The starting design is a nanobody that sits against a largely helical patch of its target, a DUF721 domain-containing protein from Roseateles. All structures and binding changes here come from computation, and none has been checked by measurement.

Target: MTTRYLPPRPKPAAPEPMDFGQAVSRHGTLAQLGQRLQASQRHLAVISVALPAGMRQFVQAGTLDDQGWTVVAHNAAIATKLRHMQPVLLRLLQEQGLLLEGELRIRVRQS

Starting nanobody: EVQLVESGGGVVQPGGSLRLSCVASRIISRIGTMAWYRQTPGNQRDWLATIFSDGFKRYADSVKGRFTVSRDNAKNTVYLQMNSLRPEDTALYYCRDLDTSYWGQGTLVTVSS

This is the structural model for those sequences.
Amino acid sequence: MTTRYLPPRPKPAAPEPMDFGQAVSRHGTLAQLGQRLQASQRHLAVISVALPAGMRQFVQAGTLDDQGWTVVAHNAAIATKLRHMQPVLLRLLQEQGLLLEGELRIRVRQS
Amino acid sequence: EVQLVESGGGVVQPGGSLRLSCVASRIISRIGTMAWYRQTPGNQRDWLATIFSDGFKRYADSVKGRFTVSRDNAKNTVYLQMNSLRPEDTALYYCRDLDTSYWGQGTLVTVSS
Repeated sequence: MTTRYLPPRPKPAAPEPMDFGQAVSRHGTLAQLGQRLQASQRHLAVISVALPAGMRQFVQAGTLDDQGWTVVAHNAAIATKLRHMQPVLLRLLQEQGLLLEGELRIRVRQS
Repeated sequence: EVQLVESGGGVVQPGGSLRLSCVASRIISRIGTMAWYRQTPGNQRDWLATIFSDGFKRYADSVKGRFTVSRDNAKNTVYLQMNSLRPEDTALYYCRDLDTSYWGQGTLVTVSS
């Protein structure tokens, strides 16, 4: 009787044979994304010193890119408060060597 | 209630080293992002270094390469290792918990011959 061997376990959806350089690039991209997410959280930690008690839970870290950093407000009332504080928040970030040439953007969370 | 207590200050000659400690009290169950500042009479507190909860570190240009911040989460303690000290480093040194905005009481560092 013929071989009963099942087909080999399928590799992840990648062309075969897999390019080692392509695999390394994918891992590098994931690490870069993780570093950017951590850096965004650090920006939030810095501005949190100026946020009133109870307000911090309504503020989240957003996008960090070459042009700046986004802080996300839970609703429009929180965003308005953040906009009034924006010069202080920017100064705190700049003191830490963060966002020296970038802008501080304030957005309302999309529900 | 006691929040943050700095220690390790003292008198040292130029070129010397000191290690400052900042211990968090029972009110702060876990230290978050911590920073070191210093102040001379008649001036505002100057930021020196920050250590984030993930271990990332930032330094002011004036101390970069000479000062090192570190943390021991098990002891709720942050350290500032100060090397190659200069007379202009003479100041009252403070730690601050950026998450709670608590300050310590300060520890005096004097650099003089």

Numbering runs sequentially along each chain, without an antibody scheme. In CDR2, F52 lies against target R42 and V46, F56 also rests on R42, and D54 forms a salt bridge with it. Framework W47 covers target E95 and Q96, and W47, T50 and R58 all hydrogen-bond to Q96. In CDR3, D99 and S101 hydrogen-bond to target R56 and V49, respectively.

Each variant mutates the nanobody and is compared with the baseline, the best design so far.

## Variant 1

What happens with R58N in CDR2 and L98Q in CDR3?

Result: The pair is predicted to bind more tightly and becomes the baseline. N58 keeps arginine's hydrogen bond to the target's Q96 backbone but gives up G97. Where leucine only grazed the target, Q98 rests on V49 and forms a backbone-to-backbone hydrogen bond with it. Binder F52 also gains target A45. Neither mutation can be credited alone.

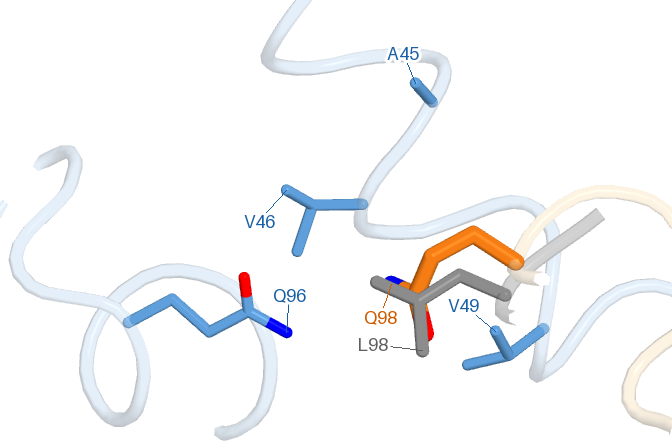
L98Q beside target A45, V46, V49 and Q96, with the old side chain gray, the new one orange and target residues blue. The close-ups each come from a single predicted structure, whose polar contacts are dashed; the text goes by what most predictions agree on, which may be fewer bonds.

## Variant 2

How does the design respond to D54L in CDR2 and R96L in CDR3?

Result: It is predicted to bind much more weakly, and no reliable pose emerges. Leucine cannot reproduce D54's salt bridge to target R42, and binder R96 had been resting on target V49. Either change could be responsible.

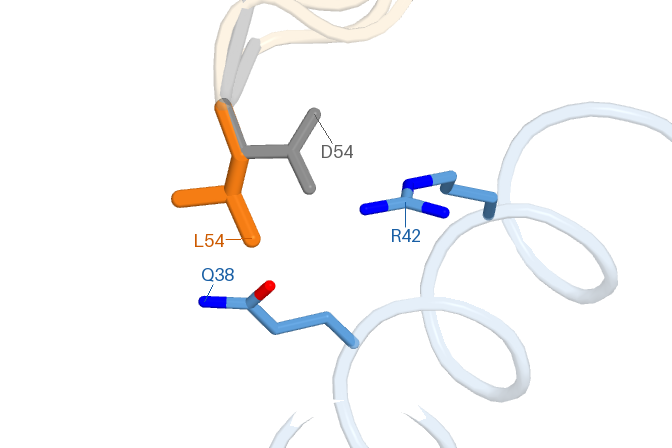
D54L overlaid on the baseline pose, near target Q38 and R42.

## Variant 3

What does T50V do in CDR2?

Result: This mutation alone gives a design predicted to bind far more weakly, with an uncertain pose. Valine resembles threonine in shape but lacks the hydroxyl, which suggests that the hydrogen bond to target Q96 is important.

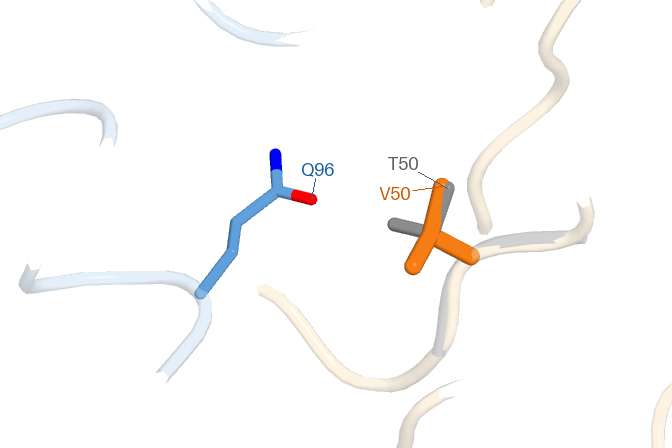
T50V overlaid on the baseline pose, beside target Q96.

## Variant 4

What follows from S101G in CDR3?

Result: Predicted binding is essentially unchanged, and the baseline stays. Serine's hydrogen bond to the target's V49 backbone gives way to a faint touch from glycine, so that bond appears dispensable.

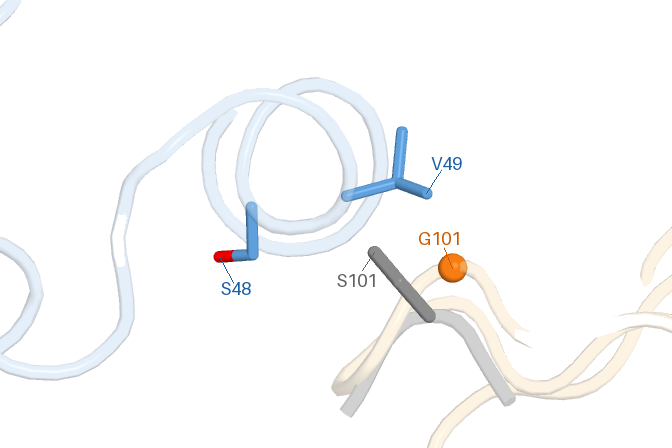
S101G near target S48 and V49.

## Variant 5

How do F56L in CDR2 and R96E in CDR3 fare?

Result: Together they are predicted to bind much more weakly, with no dependable pose. Leucine removes the flat ring lying on target R42, while glutamate reverses the charge next to target V49. Their effects cannot be separated.

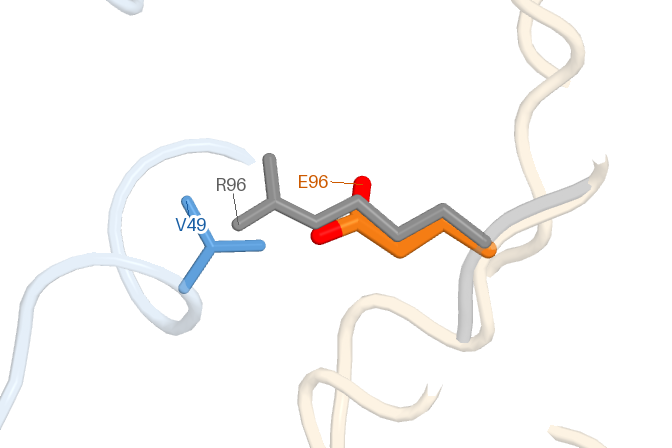
R96E overlaid on the baseline pose, beside target V49.

## Variant 6

What about F52L in CDR2 with Q98S in CDR3?

Result: The variant is predicted to bind far more weakly and cannot be placed reliably. F52 had covered target R42, A45 and V46, and Q98 had rested on V49. Both replacements are smaller and may leave gaps.

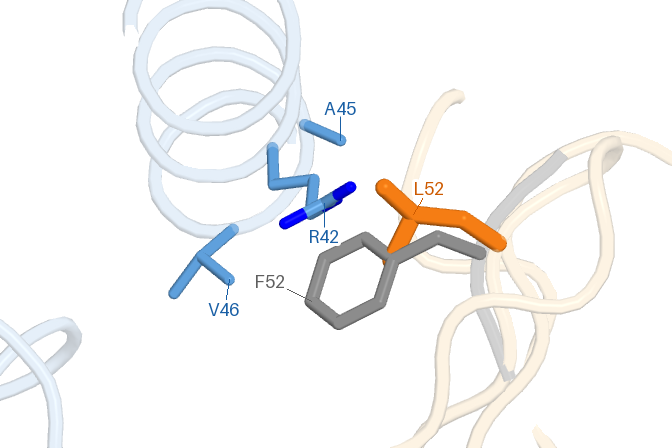
F52L overlaid on the baseline pose, among target R42, A45 and V46.

## Variant 7

What comes of Q98F and D99N, neighbors in CDR3?

Result: This design is predicted to bind more tightly, and both mutations carry forward. F98 loses the backbone hydrogen bond but spreads across target V46, V49 and Q96, and binder F52 lets go of A45. N99 only brushes target R56, while D99 had no steady contact in the baseline. A ring covering two greasy valines is a plausible explanation, though the mutations are not tested separately.

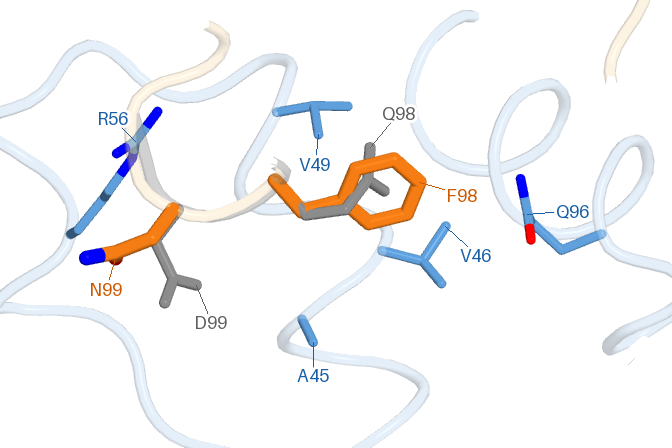
Q98F and D99N with target A45, V46, V49, R56 and Q96.

## Variant 8

What does F52L do by itself?

Result: The nanobody is predicted to bind much more weakly, with no trustworthy pose. Leucine is still hydrophobic, so the contact with target R42 and V46 probably depends on phenylalanine's size and flat face. This mutation could also account for variant 6.

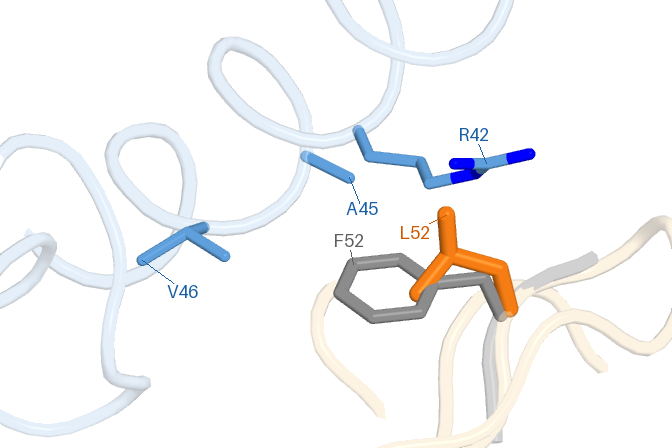
F52L overlaid on the baseline pose, with target R42, A45 and V46.

## Variant 9

What if D54A in CDR2 accompanies F98E in CDR3?

Result: The combination is predicted to bind far more weakly, and its pose is unresolved. Alanine cannot pair with target R42, and glutamate puts a charge where the ring covered target V46 and V49. Both are plausible penalties.

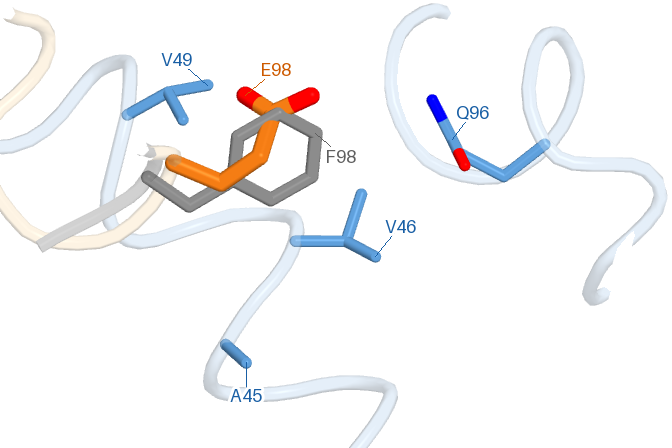
F98E overlaid on the baseline pose, near target A45, V46, V49 and Q96.

## Variant 10

How does CDR3 respond to F98L plus S101G?

Result: The design is predicted to bind more weakly. The pose shifts, and L98 keeps target Q96 but loses the ring's contacts with V46 and V49. G101 gives up the hydrogen bond to V49. Since S101G was neutral earlier, leucine is the likelier cause.

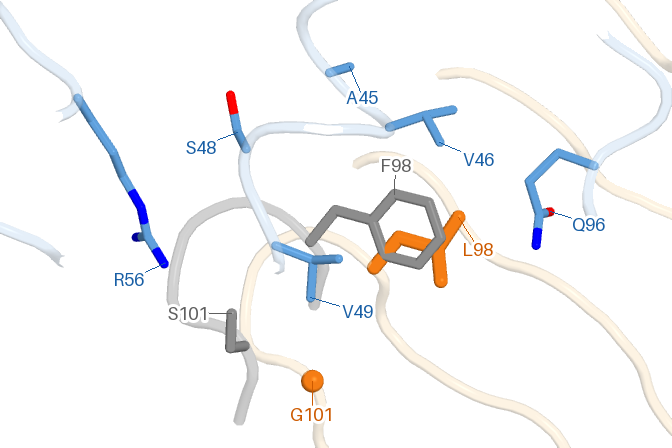
F98L and S101G with target A45, V46, S48, V49, R56 and Q96.

## Variant 11

What is the effect of S101M in CDR3?

Result: With methionine, the nanobody is predicted to bind more weakly. The longer side chain lies against target V49 in place of serine's hydrogen bond. Extra hydrophobic contact does not help here, perhaps because the loop accommodates the bulk poorly.

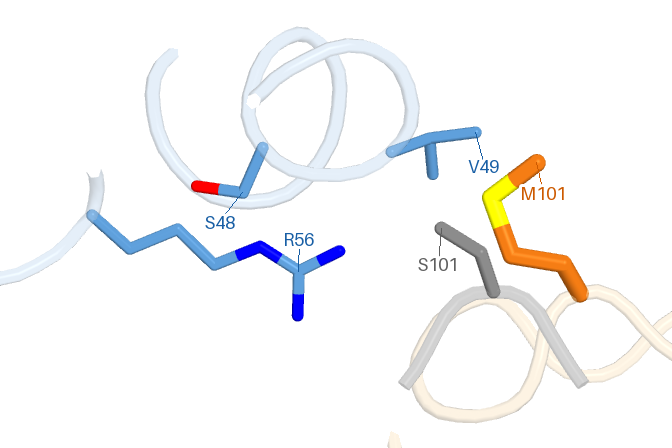
S101M near target S48, V49 and R56.

## Variant 12

What does S101G alone do on the current baseline?

Result: Here it is predicted to bind more tightly, and the variant becomes the baseline. Glycine again trades the hydrogen bond to target V49 for a faint touch, so the contacts do not explain the gain. Its flexibility may suit a loop that now carries F98 and N99. This design differs from variant 10 only at position 98, which ties that setback to F98L.

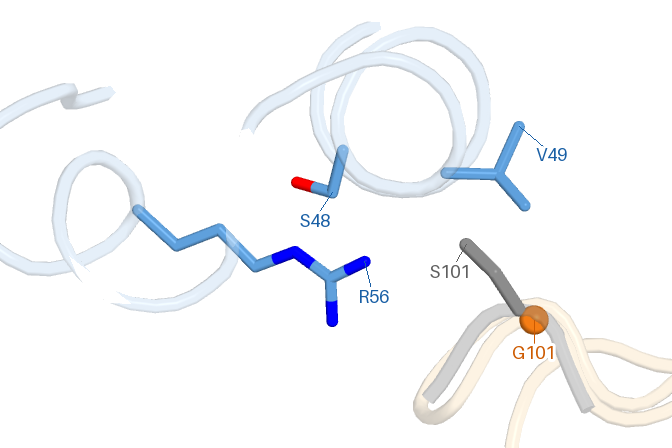
S101G near target S48, V49 and R56.

## Variant 13

How do D54E and F56Y play out in CDR2?

Result: The pair is predicted to bind more weakly. E54 keeps the salt bridge to target R42, Y56 still rests on that arginine, and binder F52 regains target A45. These contacts offer no explanation, though the longer acid or added hydroxyl may fit less well.

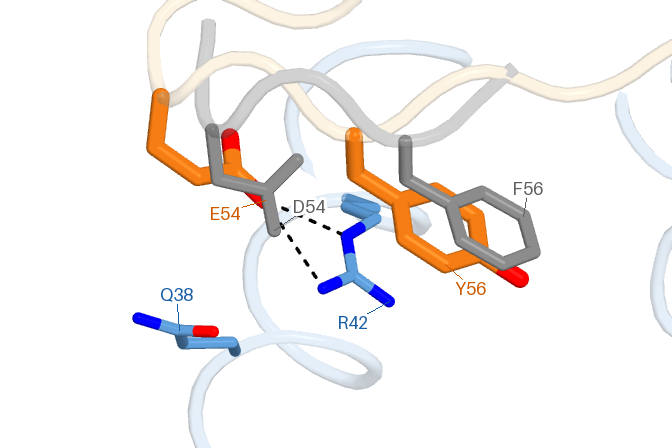
D54E and F56Y beside target Q38 and R42.

## Variant 14

What happens when N58H in CDR2 joins F98V in CDR3?

Result: The variant is predicted to bind much more weakly and has no convincing pose. Histidine may not reproduce N58's hydrogen bond to the target's Q96 backbone, and valine is probably too short to span target V46, V49 and Q96.

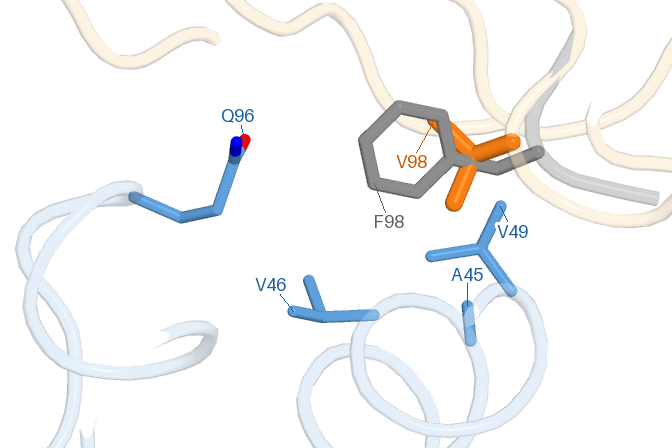
F98V overlaid on the baseline pose, near target A45, V46, V49 and Q96.

## Variant 15

What about F52P in CDR2 with F98L in CDR3?

Result: This design is predicted to bind far more weakly, with its placement uncertain. Both rings that touched target V46 are gone, and proline may also distort CDR2.

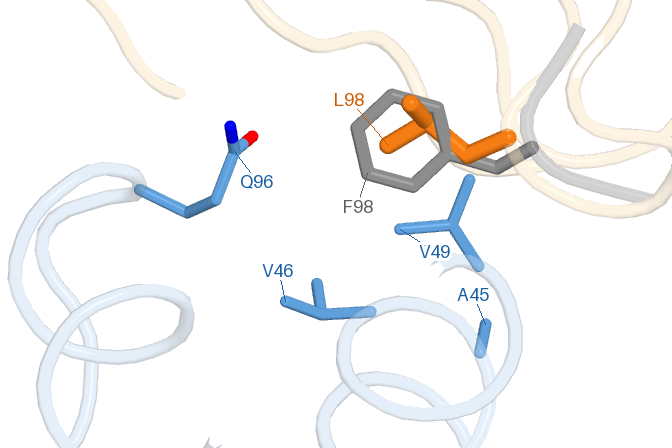
F98L overlaid on the baseline pose, with target A45, V46, V49 and Q96.

## Variant 16

How do T50I and F52P fare together in CDR2?

Result: They are predicted to bind much more weakly, without a reliable pose. Isoleucine has no hydroxyl for target Q96, and proline has no aromatic face for target R42 and V46. This echoes variants 3 and 8.

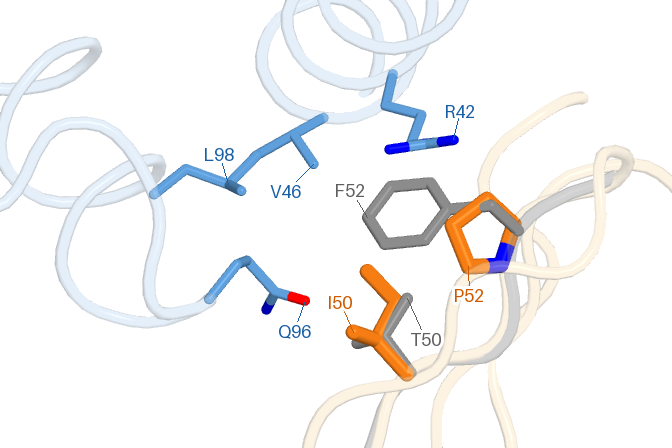
T50I and F52P overlaid on the baseline pose, with target R42, V46, Q96 and L98.

## Variant 17

What do R96W and F98T do in CDR3?

Result: The nanobody is predicted to bind far more weakly, and the pose is doubtful. Binder R96 only grazes target V49 in the baseline, but tryptophan could crowd the loop. Small, polar threonine is unlikely to replace F98's cover of the target's valines.

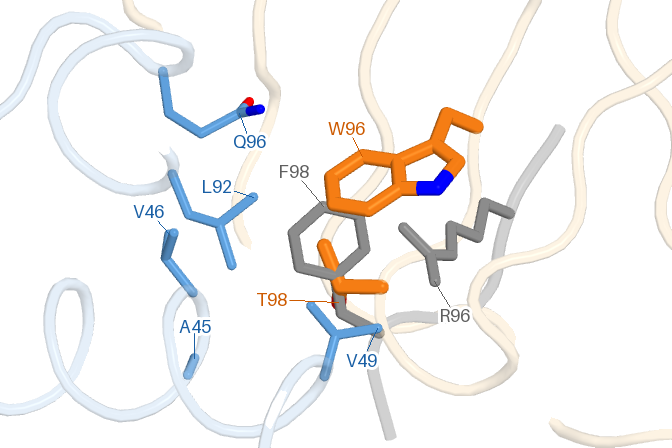
R96W and F98T with target A45, V46, V49, L92 and Q96.

## Variant 18

What follows from N58R and F98L, which restore two starting residues?

Result: The design is predicted to bind much more weakly. R58 recovers its contacts with target G97 and still bonds to the Q96 backbone, but L98 only skims target A45, S48, V49 and Q96. The lost ring probably contributes, although arginine's share is unknown.

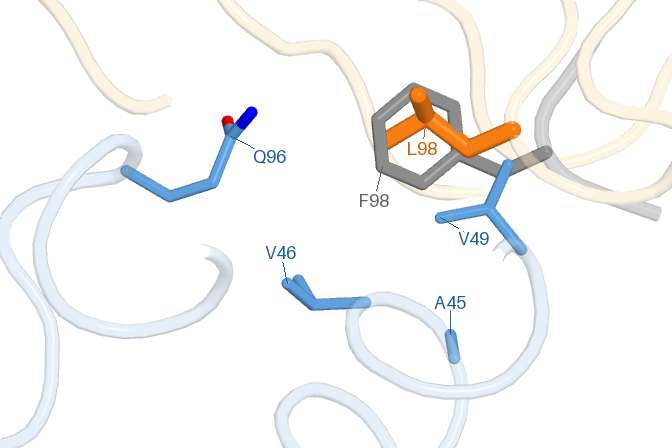
F98L near target A45, V46, V49 and Q96.

## The best design and what the target favors

Variant 12 is the best overall. It carries R58N, L98F, D99N and S101G and is predicted to bind much more tightly than the start. In its confidently modelled interface, framework Y37 also hydrogen-bonds to target Q96, and the N99 backbone bonds to target R56.

Final nanobody: EVQLVESGGGVVQPGGSLRLSCVASRIISRIGTMAWYRQTPGNQRDWLATIFSDGFKNYADSVKGRFTVSRDNAKNTVYLQMNSLRPEDTALYYCRDFNTGYWGQGTLVTVSS

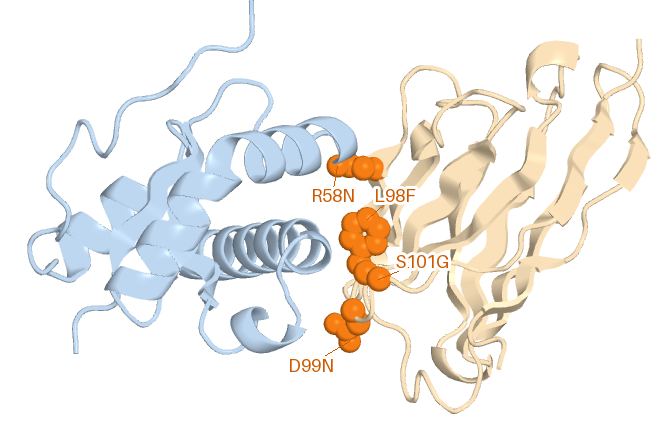
The final complex, with the target pale blue, the nanobody pale orange and side chains that differ from the start shown as orange spheres.

The predictions favor phenylalanine at binder positions 52 and 98, covering target R42, V46 and V49, with even leucine falling short. Around target Q96 they favor hydrogen-bonding partners, most clearly the T50 hydroxyl, accompanied by N58 and the unmutated Y37 and W47. At target R42 they favor keeping the short acid D54 and the ring of F56. Those two, like binder R96, N58 and N99, change only in pairs, so their individual roles are less certain.

Position 101 does best as glycine once F98 and N99 are present. The predictions argue against bulk there, against smaller side chains at 52 or 98, and against a purely hydrophobic residue at 50.